Mutating a minibinder against a Brevibacillus response regulator

The target was a response regulator from Brevibacillus, or possibly one domain of it.

Target sequence: MSTAMLYYLAWHEDDWLDEVLDRFPEINAIVPSVKTFELLAKQRESGEVERAVLVLNAAVEQERCKEFLRLFQEHPQLSADPLYIVGLKPEEEEAWQEAYPHAKIIVITGFAVEFDYDAVLARMEIDLEGAH

Starting binder sequence: NRSGRELMKLTKDRYVVTLIKYTDPDDPLPYGNLVTDEDGNVTVYDYPTRGDALRAAFAIARQ

A model of the two together, with the target as the first chain:
Amino acid sequence: MSTAMLYYLAWHEDDWLDEVLDRFPEINAIVPSVKTFELLAKQRESGEVERAVLVLNAAVEQERCKEFLRLFQEHPQLSADPLYIVGLKPEEEEAWQEAYPHAKIIVITGFAVEFDYDAVLARMEIDLEGAH
Amino acid sequence: NRSGRELMKLTKDRYVVTLIKYTDPDDPLPYGNLVTDEDGNVTVYDYPTRGDALRAAFAIARQ
């Protein structure tokens, strides 16, 4: 029984969202706020959603993203779900990886046109399908 | 009532924005944002590109 859900968490649109929309047929996008965190928590606690993969684009509104992540890490069920953090600048990666050690942080370095989005999206798809 | 496929639902506090791609290939505004408020009222905005629709959807989210 698969009830896994892909959540795309962002305050803005960019190339990452376009790549996600091209790969996945329907997207559950959420603006990551305290109120929307409460929605995610309710969905998990009720059993409506049993597993998720979360993609947080932290390119903007980083303090609000960090507040959401604090709540996420404190939640006993959601904190076990795979979490990707995208949109960070290369110089930000170390601090964010230290603060969120279980997150999969993806930083684009070098020329963006050469970045292999498909490899990252394929990992997300594997996580949605479960432990492989 | 135009025929289309849902691409995305964006949830922000009191609103849900549903992004639709309309199927008519000759449609000059083939992307729609259906904005549903907390009372269930739906307002429709149409755009010439997906990028325009996405920018508008997230502009609501940033308010």

Every structure and binding outcome here was predicted by computation rather than measured.

The first trial made two mutations in the starting binder, which served as the baseline: p.Leu54Asn and p.Ala61Val, both in its helix. Leu54 had rested against target Glu13, Leu17 and Leu21, while Ala61 had only grazed target Val31. Predicted binding was greatly reduced, and the pair was discarded. Val61 packed against Val31, but Asn54 lost Leu21. Placing a polar amide among the target's leucines was a plausible cause, although neither mutation was tested alone.

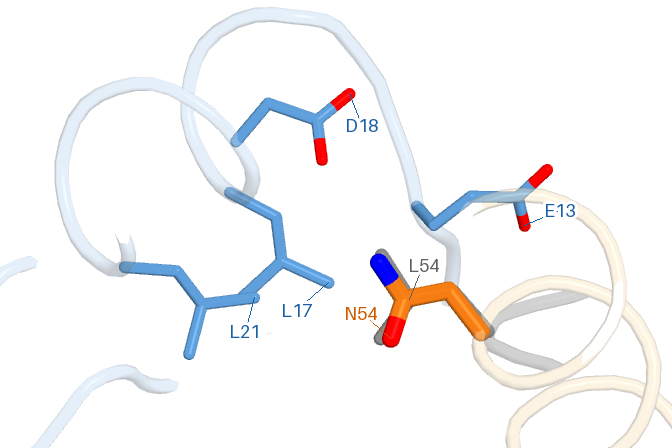
The p.Leu54Asn site, with the old side chain in gray, the new one in orange, and target Glu13, Leu17, Asp18 and Leu21 in blue. Each close-up shows one of several predicted models, with close polar atoms joined by dashes; the text goes by what most predictions agree on, which may be fewer bonds.

Next came p.Lys9Trp, in the binder's first strand, where Lys9 had formed backbone hydrogen bonds with target Ile27 and Ala29. Predicted affinity decreased sharply, so lysine stayed. The variant could not be placed reliably on the target, leaving no contacts to explain the loss. The bulky, rigid indole may have been hard to fit beside the paired strands.

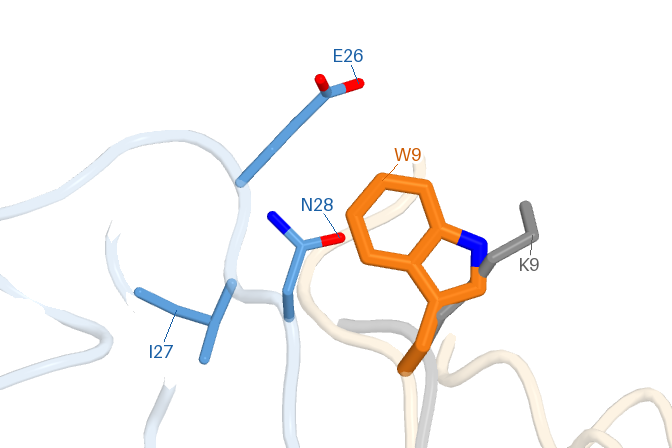
The p.Lys9Trp variant laid onto the earlier design's pose, beside target Glu26, Ile27 and Asn28.

The third trial introduced p.Lys12His in the loop after that strand, where Lys12 had leaned on target Val31. Predicted binding was improved, and this design became the baseline. His12 kept the Val31 contact, and binder Leu10 now reached Val31 too. A shorter, largely uncharged side chain may have let this stretch settle more closely against the hydrophobic valine.

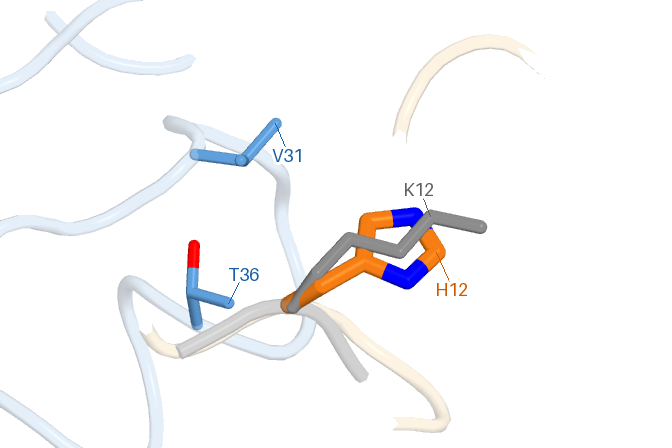
The p.Lys12His site with target Val31 and Thr36.

Back in the strand, p.Leu7Arg replaced a leucine that had only brushed target Leu21, Pro25 and Ile27. Predicted binding was essentially unchanged, and the mutation was not kept. Arg7 made hydrogen bonds to the backbone of target Leu21, Phe24 and Pro25, while its own backbone paired with Ile27. These bonds may only have repaid the cost of immobilizing a flexible, charged side chain and stripping away its water.

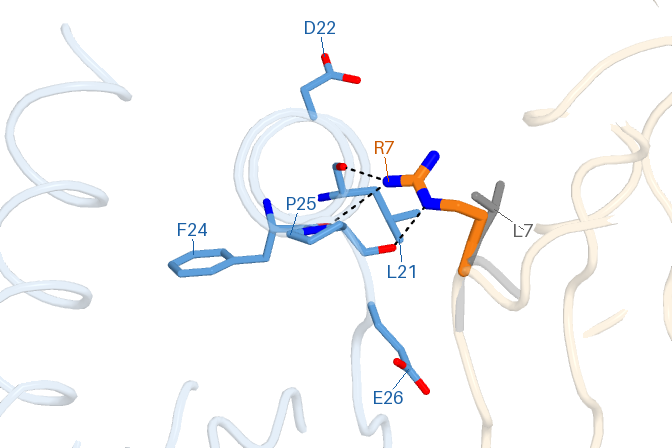
The p.Leu7Arg site with target Leu21, Asp22, Phe24, Pro25 and Glu26.

The fifth trial tested p.Lys9Tyr. In the baseline, the backbone of Lys9 had bonded to that of target Ala29. Predicted affinity held about level, and lysine again stayed. Tyr9 paired with target Ile27 and Ala29 through its backbone, and both packed against and hydrogen-bonded to target Glu26. An aromatic ring was therefore tolerated here, suggesting that tryptophan's problem had been its particular size or shape.

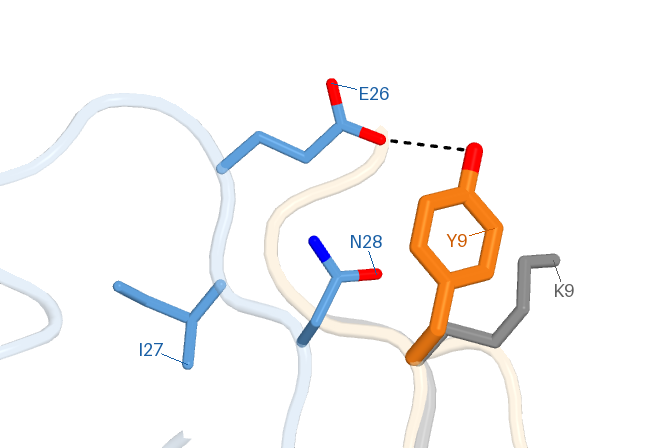
The p.Lys9Tyr site with target Glu26, Ile27 and Asn28.

The sixth trial combined p.Glu6Pro in the strand with p.His12Ser in the loop. Glu6 had no consistent partner, though in the starting design it had lain near the like charge of target Glu26; His12 had touched target Val31. Predicted affinity increased, and both mutations entered the baseline. Pro6 packed against Glu26, and Ser12 stayed on Val31. Elsewhere, binder Arg62 gained contact with target His12, while binder Leu10 lost Val31. Removing a negative charge near Glu26 or stiffening the strand might have helped, as might a smaller loop residue, but the credit could not be divided.

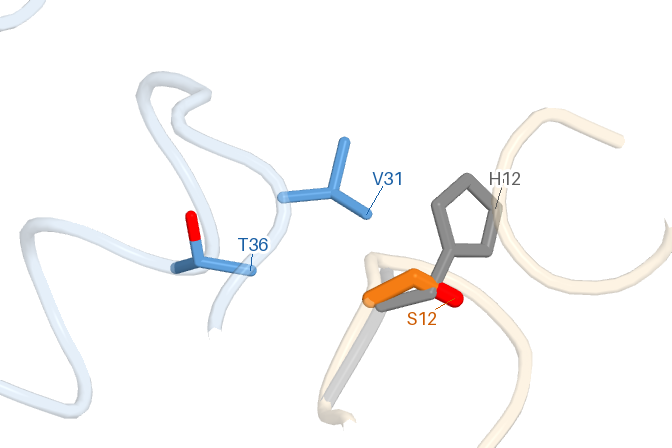
The p.His12Ser site with target Val31 and Thr36.

Two helix mutations followed, p.Arg50Ser and p.Phe58Leu. Arg50 had formed salt bridges with target Asp18 and Asp22 and lain against Leu21. Phe58 had nestled among target Ala10, Trp11, His12, Glu13 and Leu17. Predicted binding was reduced, and the baseline stood. Ser50 made no lasting contact, and Leu58 retained only His12 and Glu13. Binder Leu54 also lost target Glu13, and binder Arg62 lost target His12. The missing charge pairs, the missing ring or both probably accounted for the decline.

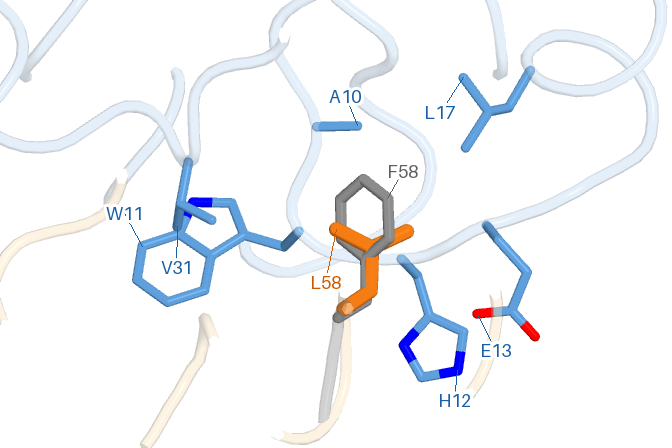
The p.Phe58Leu site with target Ala10, Trp11, His12, Glu13, Leu17 and Val31.

The eighth trial paired p.Phe58Leu with p.Ala61Met. Phe58 had covered the target patch from Ala10 to Glu13, along with Leu17, and Ala61 had scarcely reached target Val31. Predicted affinity decreased steeply, and neither mutation was retained. No dependable bound arrangement emerged. Leucine may have underfilled the aromatic site, or methionine may have crowded the helix against the target.

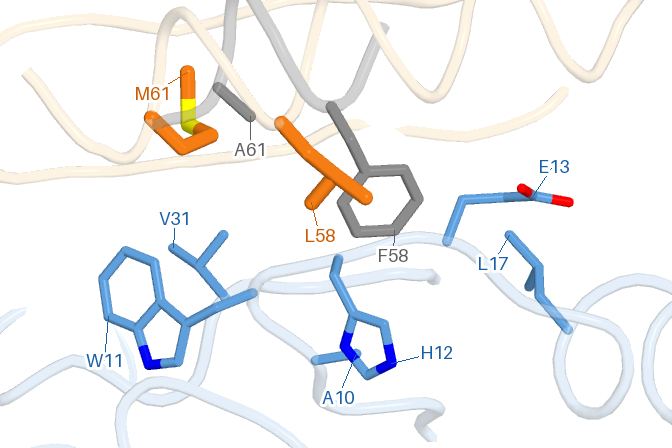
The p.Phe58Leu and p.Ala61Met sites with target Ala10 to Glu13, Leu17 and Val31.

In the ninth trial, p.Asp13Glu in the loop accompanied p.Arg55Phe in the helix. Asp13 had hydrogen-bonded to target Ser33 and met target Lys35 through packing and a backbone hydrogen bond; Arg55 had rested on target Glu13. Predicted binding was about the same, so the baseline remained. The binder's new glutamate preserved the loop contacts and added packing on Ser33, while Phe55 still touched target Glu13. Both replacements seemed to do much the same job as the residues they displaced.

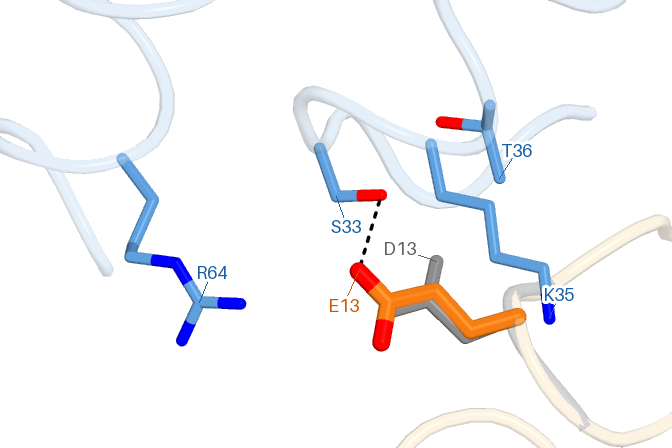
The p.Asp13Glu site with target Ser33, Lys35, Thr36 and Arg64.

The tenth trial exchanged two arginines through p.Arg5Glu and p.Arg55Ser. In the strand, Arg5 had bonded to the backbone of target Pro25, and in the helix, Arg55 had contacted target Glu13. There was no clear shift in predicted affinity, and both were set aside. Glu5 found no steady partner, whereas Ser55 hydrogen-bonded to target Glu13. Either these arginines contributed little, or a loss and a gain cancelled.

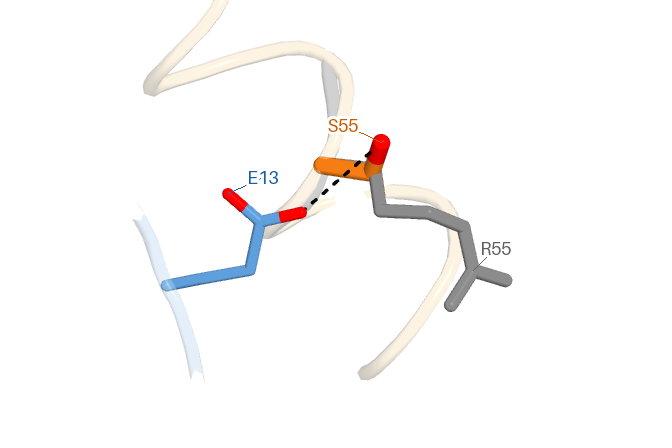
The p.Arg55Ser site with target Glu13.

Then p.Ser12Val was tried with p.Phe58Leu. Ser12 had sat against target Val31, and Phe58 against target Ala10 to Glu13 and Leu17. Predicted binding was severely reduced, and the pair was dropped. The modelled complex was too uncertain for its contacts to be read. A branched valine might have strained the loop, but the recurrence of p.Phe58Leu in declines with different partners cast more suspicion on losing the ring.

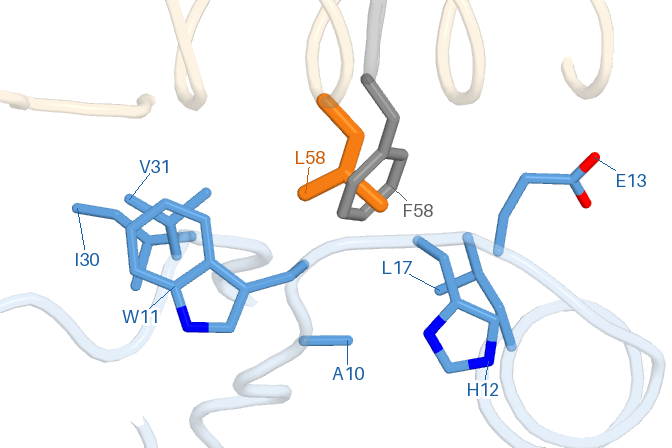
The p.Phe58Leu site with target Ala10 to Glu13, Leu17, Ile30 and Val31.

The twelfth trial made p.Glu38Thr, at a binder loop residue that had only skimmed target Lys35. This left predicted binding effectively unchanged and was not adopted. Thr38 had no persistent target contact, although binder Arg62 gained a hydrogen bond to target His12. Any attraction between Glu38 and Lys35 was probably weak, as is common for charges exposed to water.

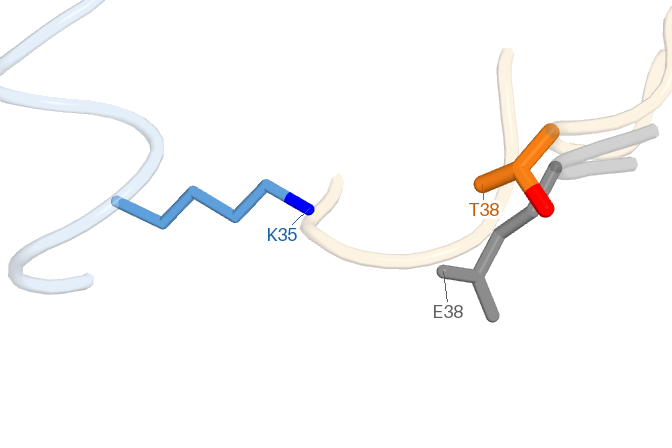
The p.Glu38Thr site with target Lys35.

The next pair was p.Lys9Arg and p.Arg55Leu. Lys9 had paired with the backbone of target Ile27 and Ala29, and Arg55 had leaned on target Glu13. Predicted affinity stayed roughly where it was, as did the baseline sequence, which took neither mutation. Arg9 preserved both the positive charge and the strand pairing. Leu55 lost steady contact with the target, another sign that this helix position probably contributed little.

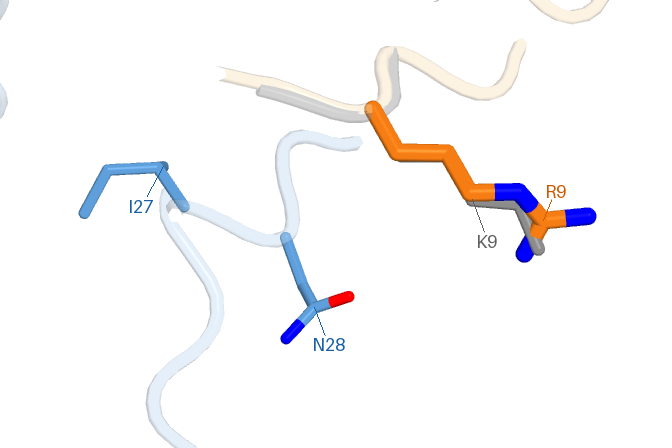
The p.Lys9Arg site with target Ile27 and Asn28.

The fourteenth trial placed p.Thr11Ile at the end of the strand, where Thr11 had made backbone hydrogen bonds with target Ala29 and Val31. Predicted binding showed no real change, and threonine was retained. Ile11 kept those bonds and also reached target Leu39. Both residues branch near the backbone and suit strands, which may explain the tolerance; the added hydrophobic contact brought no evident benefit.

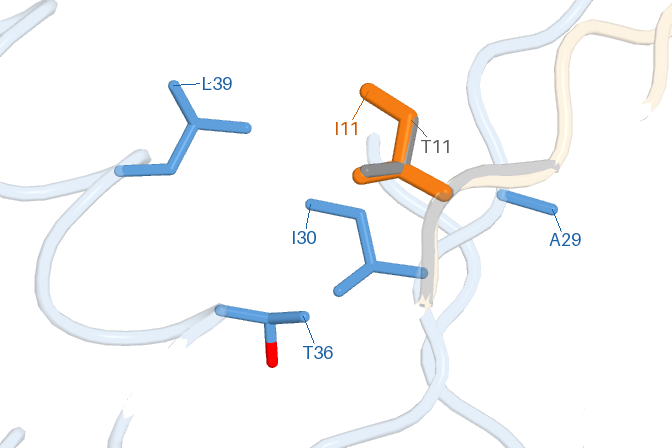
The p.Thr11Ile site with target Ala29, Ile30, Thr36 and Leu39.

In the helix, p.Arg50Tyr was then combined with p.Phe58Ala. Arg50 had bridged to target Asp18 and Asp22 while touching Leu21, and Phe58 had occupied the patch around target Trp11 and Leu17. A large decrease in predicted affinity followed, and the baseline was kept. The binder's position on the target was uncertain. Tyrosine lacks the charge for salt bridges and alanine cannot fill a ring's space, so both anchoring points may have been weakened.

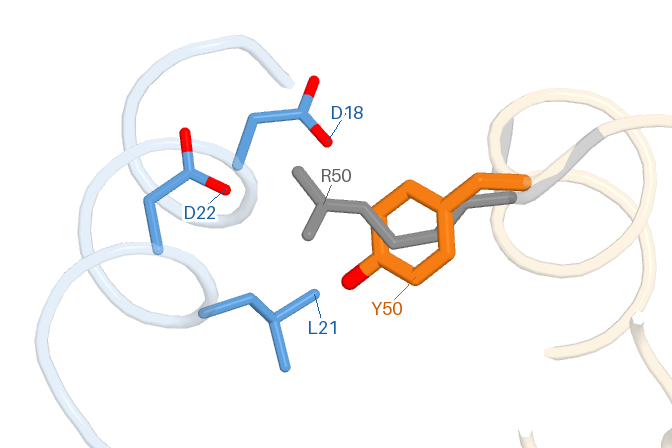
The p.Arg50Tyr site, with the variant laid onto the earlier design's pose, beside target Asp18, Leu21 and Asp22.

The sixteenth trial brought together p.Leu7Ser and p.Arg55Lys. Leu7 had paired with the backbone of target Ile27, and Arg55 had touched target Glu13. Predicted binding was comparable to the baseline's, and neither was carried forward. Ser7 and Lys55 maintained those contacts, though binder Arg5 lost its bond to target Pro25 and binder Pro6 left target Glu26. This suggested that contacts at the start of the strand were dispensable, and that position 7 worked mainly through its backbone.

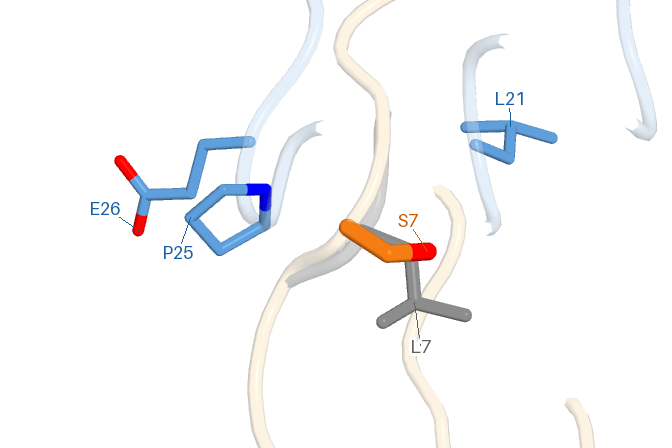
The p.Leu7Ser site with target Leu21, Pro25 and Glu26.

With p.Glu38Tyr, an aromatic ring replaced the loop glutamate that had marginally contacted target Lys35. Predicted affinity was practically unchanged, and glutamate stayed. Tyr38 made only glancing contact with target Lys35 and Leu39. As with threonine, the position seemed too peripheral for its chemistry to matter much.

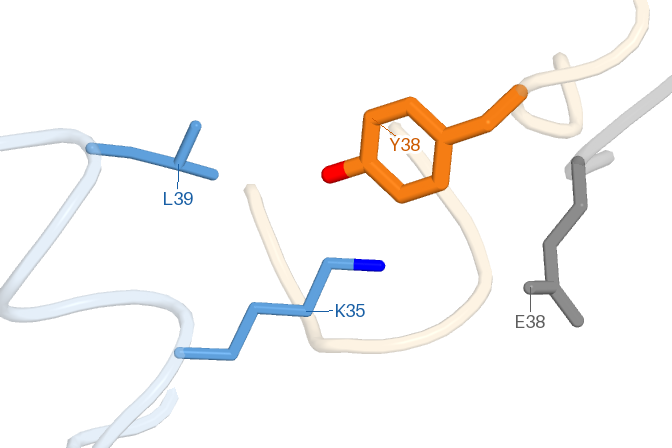
The p.Glu38Tyr site with target Lys35 and Leu39.

The eighteenth trial joined p.Asp13Gln with p.Ala61Met. Asp13 had engaged target Ser33 and Lys35, while Ala61 had lain just within reach of target Val31. Predicted binding was reduced, and both were rejected. Gln13 still bonded to Ser33 and packed against Ser33 and Lys35, but the backbone hydrogen bond to Lys35 disappeared. Met61 pressed on Val31, and binder Arg62 lost its packing on target Trp11 and His12. Removing the negative charge beside Lys35 could have been costly, or the larger residue at 61 could have displaced the end of the helix.

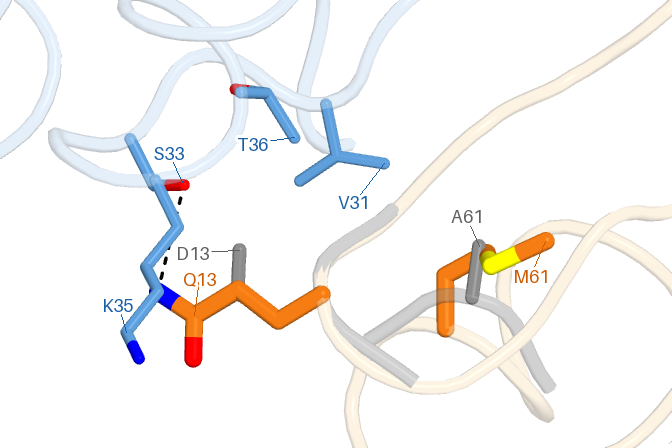
The p.Asp13Gln and p.Ala61Met sites with target Val31, Ser33, Lys35 and Thr36.

The best design overall came from the sixth trial and differed from the start by p.Glu6Pro and p.Lys12Ser. Its predicted binding was greatly improved over the starting binder's, and its interface was modelled with confidence.

Final binder sequence: NRSGRPLMKLTSDRYVVTLIKYTDPDDPLPYGNLVTDEDGNVTVYDYPTRGDALRAAFAIARQ

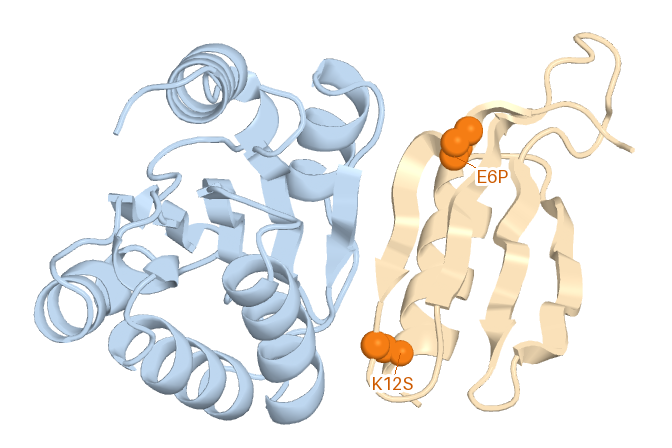
The whole final complex, with the target in pale blue, the binder in pale orange and the side chains that differ from the start as orange spheres.

For this target, the predictions favored a binder strand whose backbone at positions 7, 9 and 11 paired with target Ile27, Ala29 and Val31. Between those positions, hydrophobic Met8 lay on target Leu17, Ile27 and Ala29, and Leu10 on target Ala29 and Ile30. Histidine was preferred to lysine at binder position 12, and serine there together with proline at 6 did better still. An acidic residue at binder position 13 appeared to suit target Ser33 and Lys35.

On the binder's helix, the favored designs kept positive Arg50 opposite target Asp18 and Asp22, hydrophobic Leu54 on target Leu17 and Leu21, and aromatic Phe58 in the patch around target Trp11. They also kept a small Ala61, with neighboring Arg62 reaching target Trp11 and His12. Every trial that replaced Arg50, Leu54 or Phe58, or enlarged Ala61, reduced predicted binding, though each involved two mutations. The predictions therefore argued against those changes, and against tryptophan at position 9. Other substitutions at binder positions 5, 7, 9, 11, 38 and 55 made little difference even when they added contacts, so the predictions favored preserving the paired strand and the helix anchors over adding contacts around their edges.